Q: The target is the ricin B lectin domain-containing protein from Clavulina sp. PMI_390, and the binder is an 82-residue minibinder.
Target sequence: MASFSFDTTYSLIDGATGTVVAVYDGLLYNELPHEEDADQQWLLEDAGNGLSHIRSGGNSSLYIDAGADSQTQMPCTDQKWPWRIVKYQSDPSCLIVLTPGETRCMNLLDGNSNQGAKIVTHTVLGGHNQAWIFKATP
Starting binder sequence: SIAAEVARFSPEHREAVRAFLELYERRVAQSPNVRPGQNFAEKVRAMSPEQQKEIEAATEKLLGALSEEDRAVFLDWMSSPQ

A model of the two together, with the target as the first chain:
């Protein structure tokens, strides 16, 4: 179980590409890192039972949501979606952001290094585009 | 190895993993772009789109059937070079 500071915002950096999770118009995309941009800042909240909510630094009413289906772009909504965040064993600097059922995870679609690609839930495959560095931001 | 780790699963979970691996290894053998040392995700990406969807569905079914402890073992295997 990963240990987080609840008073610190995090940048979520994709392990395959080094691009980060950003929100635009309620949907998640990858972008080049700009740690000062509130749309790239995320706070963790304890959801109990080893689970966490991931709240937007730019809009405290909104949370990262799993979306309706696999490979559908993940939205940021007012629903406090719980995530199980576990260590990625092949690269201990990275974490996997799992749905509670642990069959799907946060995934950079196709490992696309170009900014503006979709962040989707996807079947867990153990790829680096499903592995994320949580880096504390100022 | 996955063989040693699977031996510790319940008989039901061992059979589920065995059946999955039989399918997976068949699709690897049919895929000329699969290379030694790739992890599970890389090998799946080297398959045809139709085979990728098949393996993804089978993977999701297997992960949903395993206990949390056995899922962690399988996840470690998936991320490791093979």
């Amino acid at each position: 179980m990963a240990s987080f500071s609840f008073d610190t915002t995090y940048s979520l950096i994709d392990g395959a590409t080094g691009t980060v999770v950003a929100v635009y118009d309620g949907l998640l995309y990858n972008e080049l890192p700009h740690e000062e941009d509130a749309d790239q800042q995320w706070l963790l909240e304890d959801a109990g039972n080893g689970l966490s909510h991931i709240r937007s630094g730019g809009n405290s009413s909104l949370y990262i949501d799993a979306g309706a289906d696999s490979q559908t772009q993940m939205p940021c909504t007012d629903q406090k979606w719980p995530w199980r965040i576990v260590k990625y064993q092949s690269d201990p600097s990275c974490l996997i952001v799992l749905t509670p059922g642990e069959t799907r995870c946060m995934n950079l679609l196709d490992g696309n290094s170009n900014q503006g690609a979709k962040i989707v839930t996807h079947t867990v495959l153990g790829g680096h585009n499903q592995a994320w560095i949580f880096k504390a931001t100022p | 190895s996955i063989a040693a780790e699977v031996a510790r699963f319940s008989p039901e979970h061992r059979e589920a993993v065995r059946a999955f691996l039989e399918l997976y290894e068949r699709r690897v053998a049919q895929s000329p772009n699969v290379r030694p040392g790739q992890n599970f995700a890389e090998k799946v990406r080297a398959m045809s789109p139709e085979q990728q969807k098949e393996i993804e569905a089978a993977t999701e079914k297997l992960l949903g059937a395993l206990s949390e402890e056995d899922r962690a073992v399988f996840l470690d295997w998936m991320s490791s070079p093979q």
All structures here, and every gain, loss or null result, come from computation and not from measurement. The first mutant is E56Q + G64S, with both positions on the binder's helix 4. What do the old residues touch, and how does the mutant fare?

A: In the starting design, E56 packs against the target's H122, while G64 only grazes T103. The double replacement is computed to be neutral, about level with the starting design, which therefore remains the running best. Q56 still reaches H122 and adds T123, S64 makes no more of T103 than G64 did, and the binder's R45 loses its packing on D110. Q is close to E in size, which may be why so little changes.

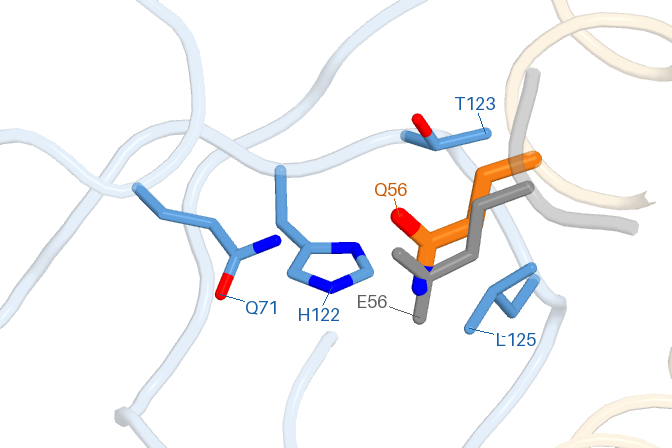
E56Q in close-up, with the old side chain gray, the new one orange and target residues Q71, H122, T123 and L125 blue. In every panel, a dashed line is a polar contact in that particular model; a bond that most other predictions lack is treated as absent in the text.

Q: Next is L75P + D76E, two neighbors on helix 5. What are they doing beforehand?

A: L75 packs on the target's V124, and D76 packs on Q89. With both replaced, the mutant is expected to be a far weaker binder, so the starting design is kept. The model gives no reliable placement for either new side chain, which leaves no contacts to interpret. Proline often disrupts helices, so P75 is a reasonable suspect, but the pair is tested together and D76E can't be cleared.

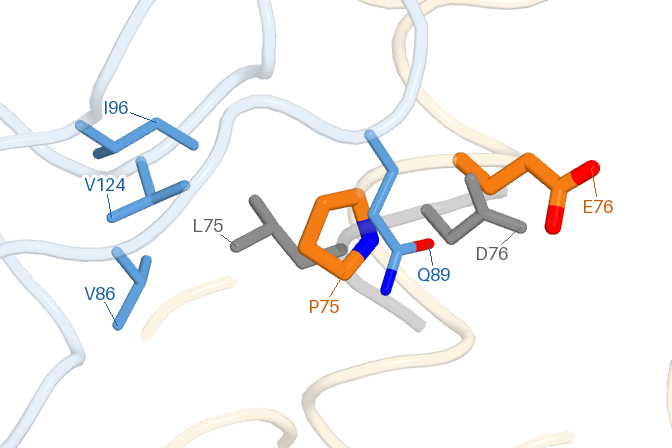
L75P and D76E in close-up, with target residues V86, Q89, I96 and V124.

Q: Now a single replacement on helix 4, T59N. What does T59 contribute?

A: It packs against the target's T123. T59N is computed to be unfavorable, a plain step down, and is not carried forward. N59 does form hydrogen bonds, one to T123 and one to the backbone of V124, and E56 now packs on T123 too. But E60 loses its own hydrogen bond to T123, and D76 comes away from Q89. The likely reading is that the new polar contacts don't repay the ones they displace.

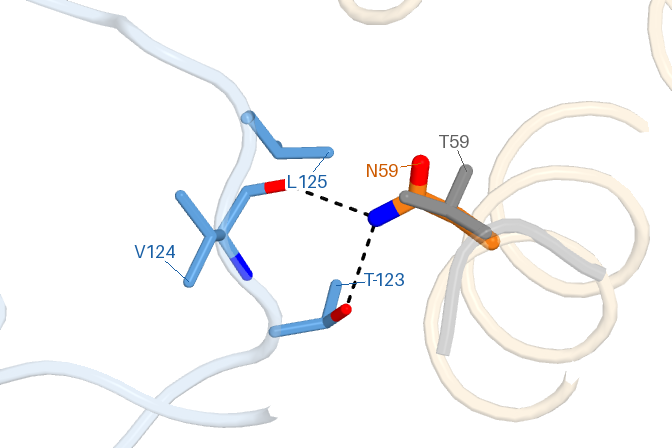
T59N in close-up, with target residues T123, V124 and L125.

Q: One turn along helix 4 is E60. What does it hold, and what does E60W do?

A: E60 packs on the target's T103 and hydrogen-bonds to T123. The W60 mutant is expected to be a far weaker binder, and the running best is unchanged. The whole binder is modelled in a different pose, where W60 packs on A66, G67, W81, T99 and P100 and hydrogen-bonds to D65 and the backbone of G67. A large aromatic ring is a poor stand-in for a compact, charged side chain, and that mismatch may be what costs the original pose.

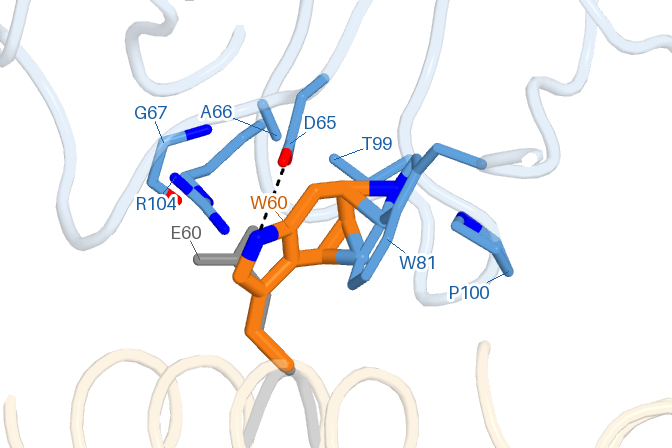
E60W in close-up, the old binder laid onto the new pose, with target residues D65, A66, G67, W81, T99, P100 and R104.

Q: What about N39Q + F40V, where N39 lies in a loop and F40 on helix 3?

A: N39 makes only slight contact with the target's Y88 and G126, while F40 packs on L125. Together the replacements are computed to be strongly unfavorable, and the starting design stays in place. Neither Q39 nor V40 is placed with confidence. V is smaller than F and may cover L125 less well, but the contacts can't confirm that or separate the two replacements.

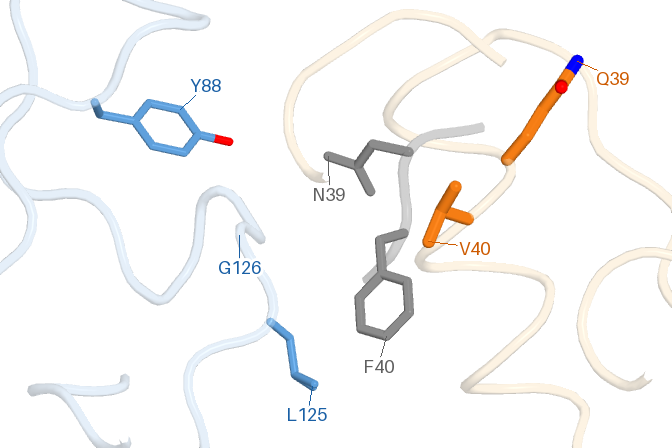
N39Q and F40V in close-up, laid onto the earlier design's pose, with target residues Y88, L125 and G126.

Q: Back on helix 5, L75K is tried alone. What happens to L75's packing on V124?

A: That packing disappears, and the mutant is expected to be a far weaker binder than the running best, which is retained. K75 gains a salt bridge with the target's E102. The charges match well, so the likely problem is that this one attraction doesn't make up for the lost contact with V124.

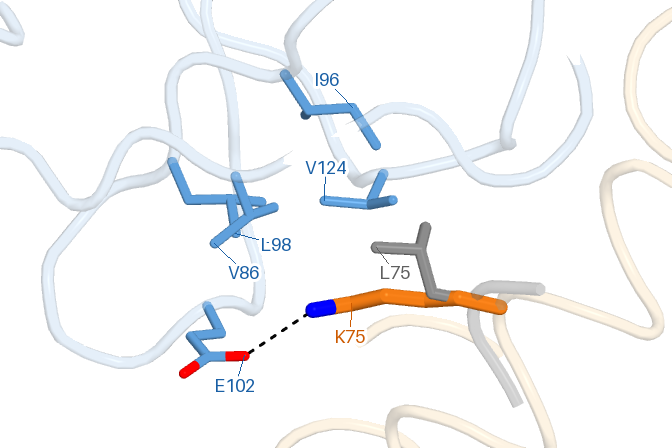
L75K in close-up, with target residues V86, I96, L98, E102 and V124.

Q: E60 can also be changed far more gently, to Q. What does E60Q do to the contacts with T103 and T123?

A: Q60 keeps the hydrogen bond to T123 but loses the packing on T103, and R45 again loses D110. Even this mild replacement is computed to be unfavorable, by a plain margin, so E60 stays. Q has nearly the size of E but no negative charge, which suggests that the charge itself may be useful here.

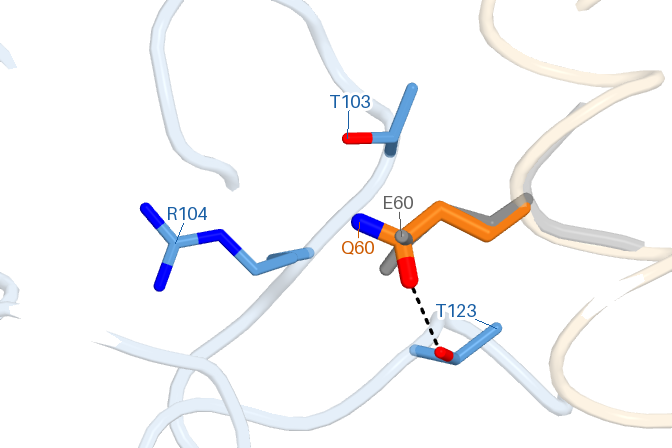
E60Q in close-up, with target residues T103, R104 and T123.

Q: The next mutant is A41V + E56K, one replacement on helix 3 and one on helix 4. What are the starting contacts?

A: A41 packs on the target's L125, and E56 packs on H122. The prediction for the pair is a far weaker binder, and neither replacement is kept. No dependable position emerges for V41 or K56. V is bulkier than A and K reverses the charge of E, so either could be at fault, and nothing here tells them apart.

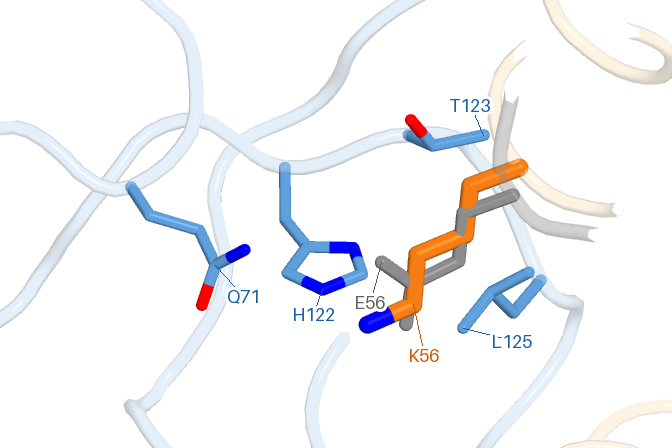
E56K in close-up, with target residues Q71, H122, T123 and L125.

Q: Then E60W returns, paired with M78F on helix 5. What does M78 touch?

A: M78 packs on the target's V124 and L125, while E60 has the T103 and T123 contacts already described. E60W + M78F is computed to be strongly unfavorable, and the running best doesn't move. Neither aromatic side chain is placed reliably. Since E60W alone already fares far worse, this result says little about F78.

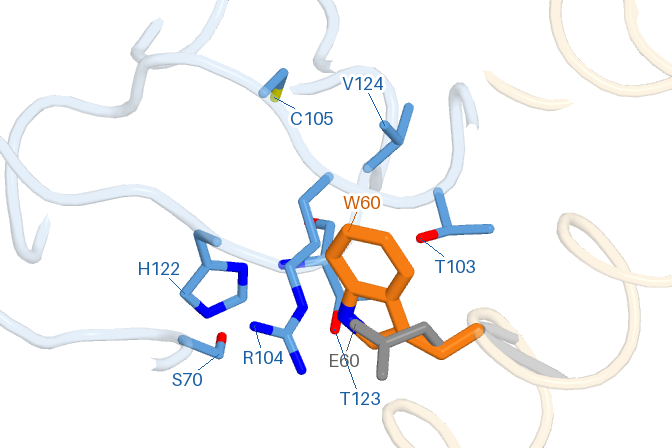
E60W in close-up, laid onto the earlier design's pose, with target residues S70, T103, R104, C105, H122, T123 and V124.

Q: G64P + R71Q comes next, on helices 4 and 5. What is R71 doing?

A: R71 packs on the target's E102 and forms a salt bridge with it, whereas G64 has only its faint contact with T103. The mutant is expected to be a weaker binder, and the starting design is still the one to beat. P64 now packs on T103 and E56 reaches T123, but Q71 holds no steady contact with the target and R45 drops D110. Uncharged Q can't form a salt bridge with E102, which is a plausible cause, though P64 may contribute.

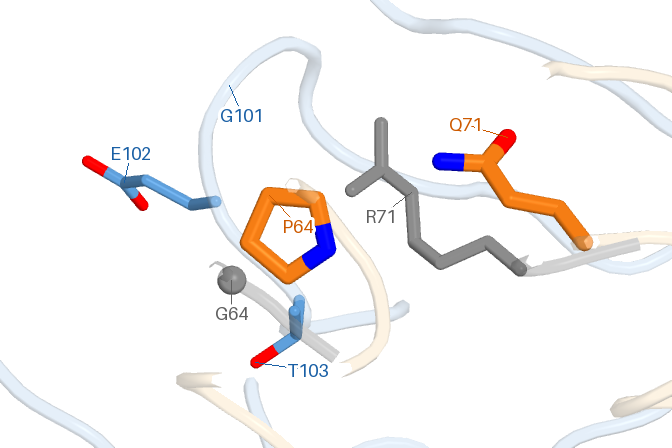
G64P and R71Q in close-up, with target residues G101, E102 and T103.

Q: How does E56S + M78I compare, given E56's packing on H122 and M78's on V124 and L125?

A: It is computed to be strongly unfavorable, so both original residues remain. S56 packs on T123 instead of H122, while I78 keeps V124 and L125 and adds G126. The contacts alone don't explain so large a drop, and the two replacements can't be judged separately.

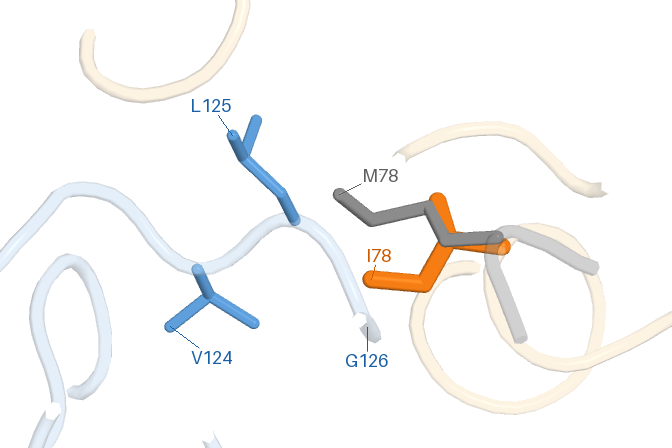
M78I in close-up, with target residues V124, L125 and G126.

Q: R45M + E60D pairs helix 3 with helix 4. What is at stake?

A: R45 packs on the target's D110, and E60 supplies the packing on T103 and the hydrogen bond to T123. With both changed, the mutant is expected to be a far weaker binder and is set aside. M45 has no steady contact, and D60 only skims T103 and T123. D carries the same charge as E on a shorter side chain, so reach may be the issue at 60, but the loss of R45 could matter as well.

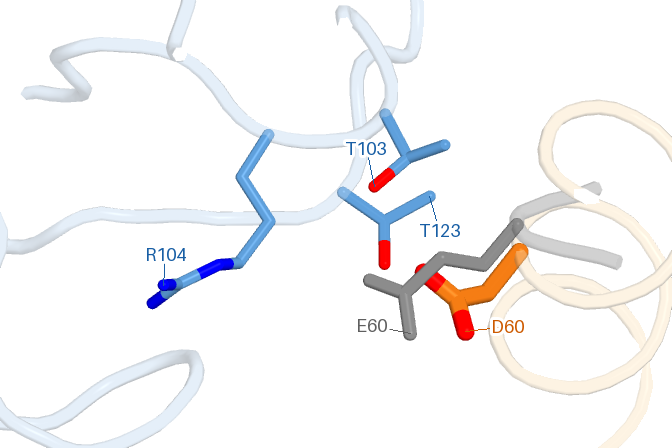
E60D in close-up, with target residues T103, R104 and T123.

Q: And E60V, which removes the charge and polarity altogether?

A: V60 packs on both T103 and T123, yet the replacement is computed to be unfavorable, a plain loss, and E60 is kept. V has no polar side-chain group, so the hydrogen bond to T123 is gone. Packing alone probably doesn't replace it.

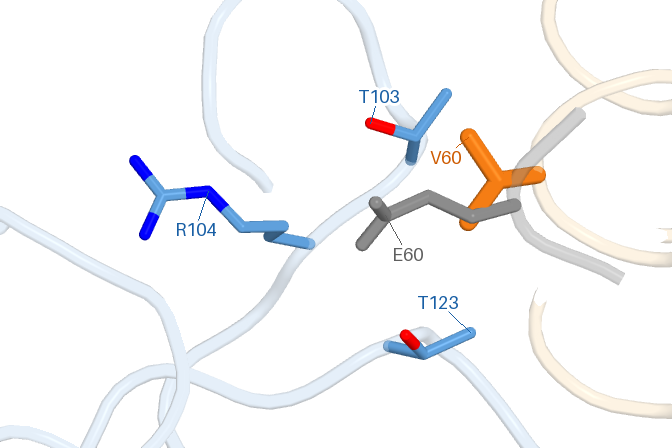
E60V in close-up, with target residues T103, R104 and T123.

Q: F40H + L75R revisits two positions, on helices 3 and 5. F40 packs on L125 and L75 on V124. What changes?

A: This mutant is expected to be a stronger binder and becomes the running best, so H40 and R75 are carried forward. H40 still packs on L125. R75 keeps V124, adds L98 and forms a salt bridge with E102, while E56 now also packs on L125. A likely reason is that R75 gains a charge pairing without giving up its packing, which K75 did not manage. The share due to H40 is unknown.

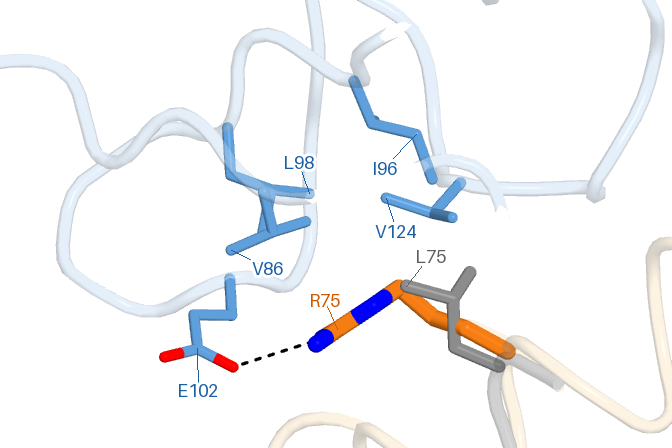
L75R in close-up, with target residues V86, I96, L98, E102 and V124.

Q: On that new running best, M78Q is tried alone. M78 packs on V124 and L125. Does Q78 hold them?

A: It does, and it adds a hydrogen bond to the backbone of V124. M78Q is computed to be favorable, so Q78 joins H40 and R75 in the running best. The probable gain is polarity: Q can hydrogen-bond through its side chain, and M can't do so in the same way.

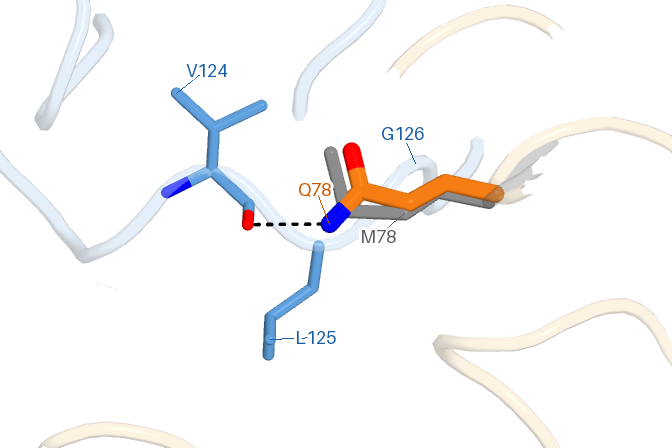
M78Q in close-up, with target residues V124, L125 and G126.

Q: Next, E60D + L63Y, both on helix 4. What do the old residues touch in the current design?

A: E60 packs on T123 and hydrogen-bonds to it, and L63 packs on T103 and V124. The double mutant is expected to be a far weaker binder, so the running best stands. Neither D60 nor Y63 has a trustworthy position. D is shorter than E and Y is bulkier than L, so both are open to suspicion and neither is singled out.

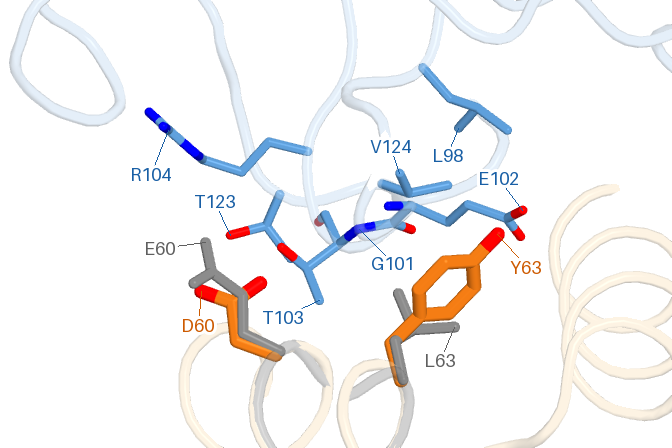
E60D and L63Y in close-up, laid onto the earlier design's pose, with target residues L98, G101, E102, T103, R104, T123 and V124.

Q: E56I + S79Q follows, on helices 4 and 5. E56 now packs on H122, T123 and L125, and S79 packs on Y88. What is the result?

A: The pair is computed to be favorable, and I56 and Q79 enter the running best. I56 keeps all three of E56's contacts. Q79 still packs on Y88, its side chain hydrogen-bonds to the backbones of Q89 and S90, and its own backbone bonds to S90. Elsewhere, H40 gains a hydrogen bond to the backbone of L125, R45 a salt bridge with D110, and T59 packing on L125. E68 loses a salt bridge with R84, and D76 its packing on Q89. Q79's longer polar side chain plausibly helps, but I56 is not tested apart from it.

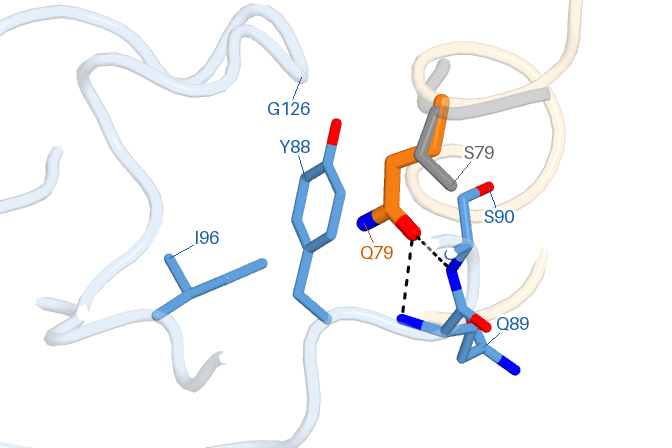
S79Q in close-up, with target residues Y88, Q89, S90, I96 and G126.

Q: E60Q is now tried on this improved design. What does E60 hold here?

A: More than at the start: it packs on R104 and T123, hydrogen-bonds to T123 and forms a salt bridge with R104. E60Q is expected to be a far weaker binder, so E60 stays. Q60 has no confident placement. Neutral Q can't form that salt bridge, which may be why the predicted penalty is larger than it is for the same replacement in the starting design.

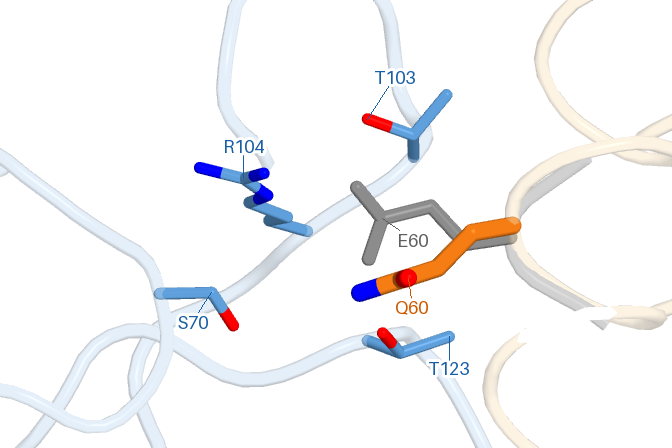
E60Q in close-up, laid onto the earlier design's pose, with target residues S70, T103, R104 and T123.

Q: Which design is the overall best, and how does it compare with the start?

A: It is the starting design with F40H + E56I + L75R + M78Q + S79Q, and it is predicted to be a far stronger binder than the start.
Final binder sequence: SIAAEVARFSPEHREAVRAFLELYERRVAQSPNVRPGQNHAEKVRAMSPEQQKEIIAATEKLLGALSEEDRAVFRDWQQSPQ

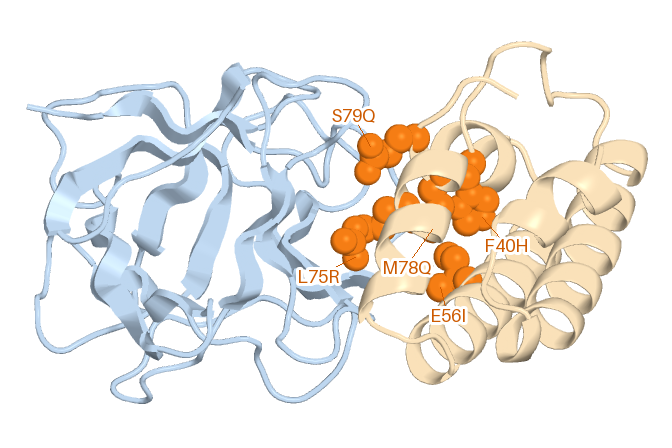
The whole final complex, target pale blue and binder pale orange, with the side chains that differ from the start as orange spheres.

Q: So what does this target want from a binder?

A: The predictions favor a mixed surface, with charges placed opposite the target's charges and packing kept around V124 and L125.

Position 60 gives the clearest lesson. It needs E, which meets T123 and, in the final design, R104. Q, V and W all fare worse as single replacements, and D does so in both pairs that include it.

Near the target's E102, positive side chains suit positions 71 and 75, but 75 should also hold V124. R does both in the favorable pair, while K alone loses the packing and fares far worse. Proline there is best avoided, though it is only tested alongside D76E.

Position 78 favors Q, which combines packing on V124 and L125 with a hydrogen bond to the V124 backbone. Position 79 appears to suit a longer polar side chain that can reach the backbones of Q89 and S90, with the caveat that Q79 arrives together with I56.

At 56, I packs well on H122, T123 and L125, Q is roughly neutral, and K and S appear only in losing pairs. At 40, H goes with a gain and V with a loss, again only in pairs. T59 is better left alone than changed to N, and A41 and R45 are sensible to keep for their contacts with L125 and D110, although neither is tested alone.

Above all, avoid trading an established contact for a single new one, and avoid large aromatics at position 60.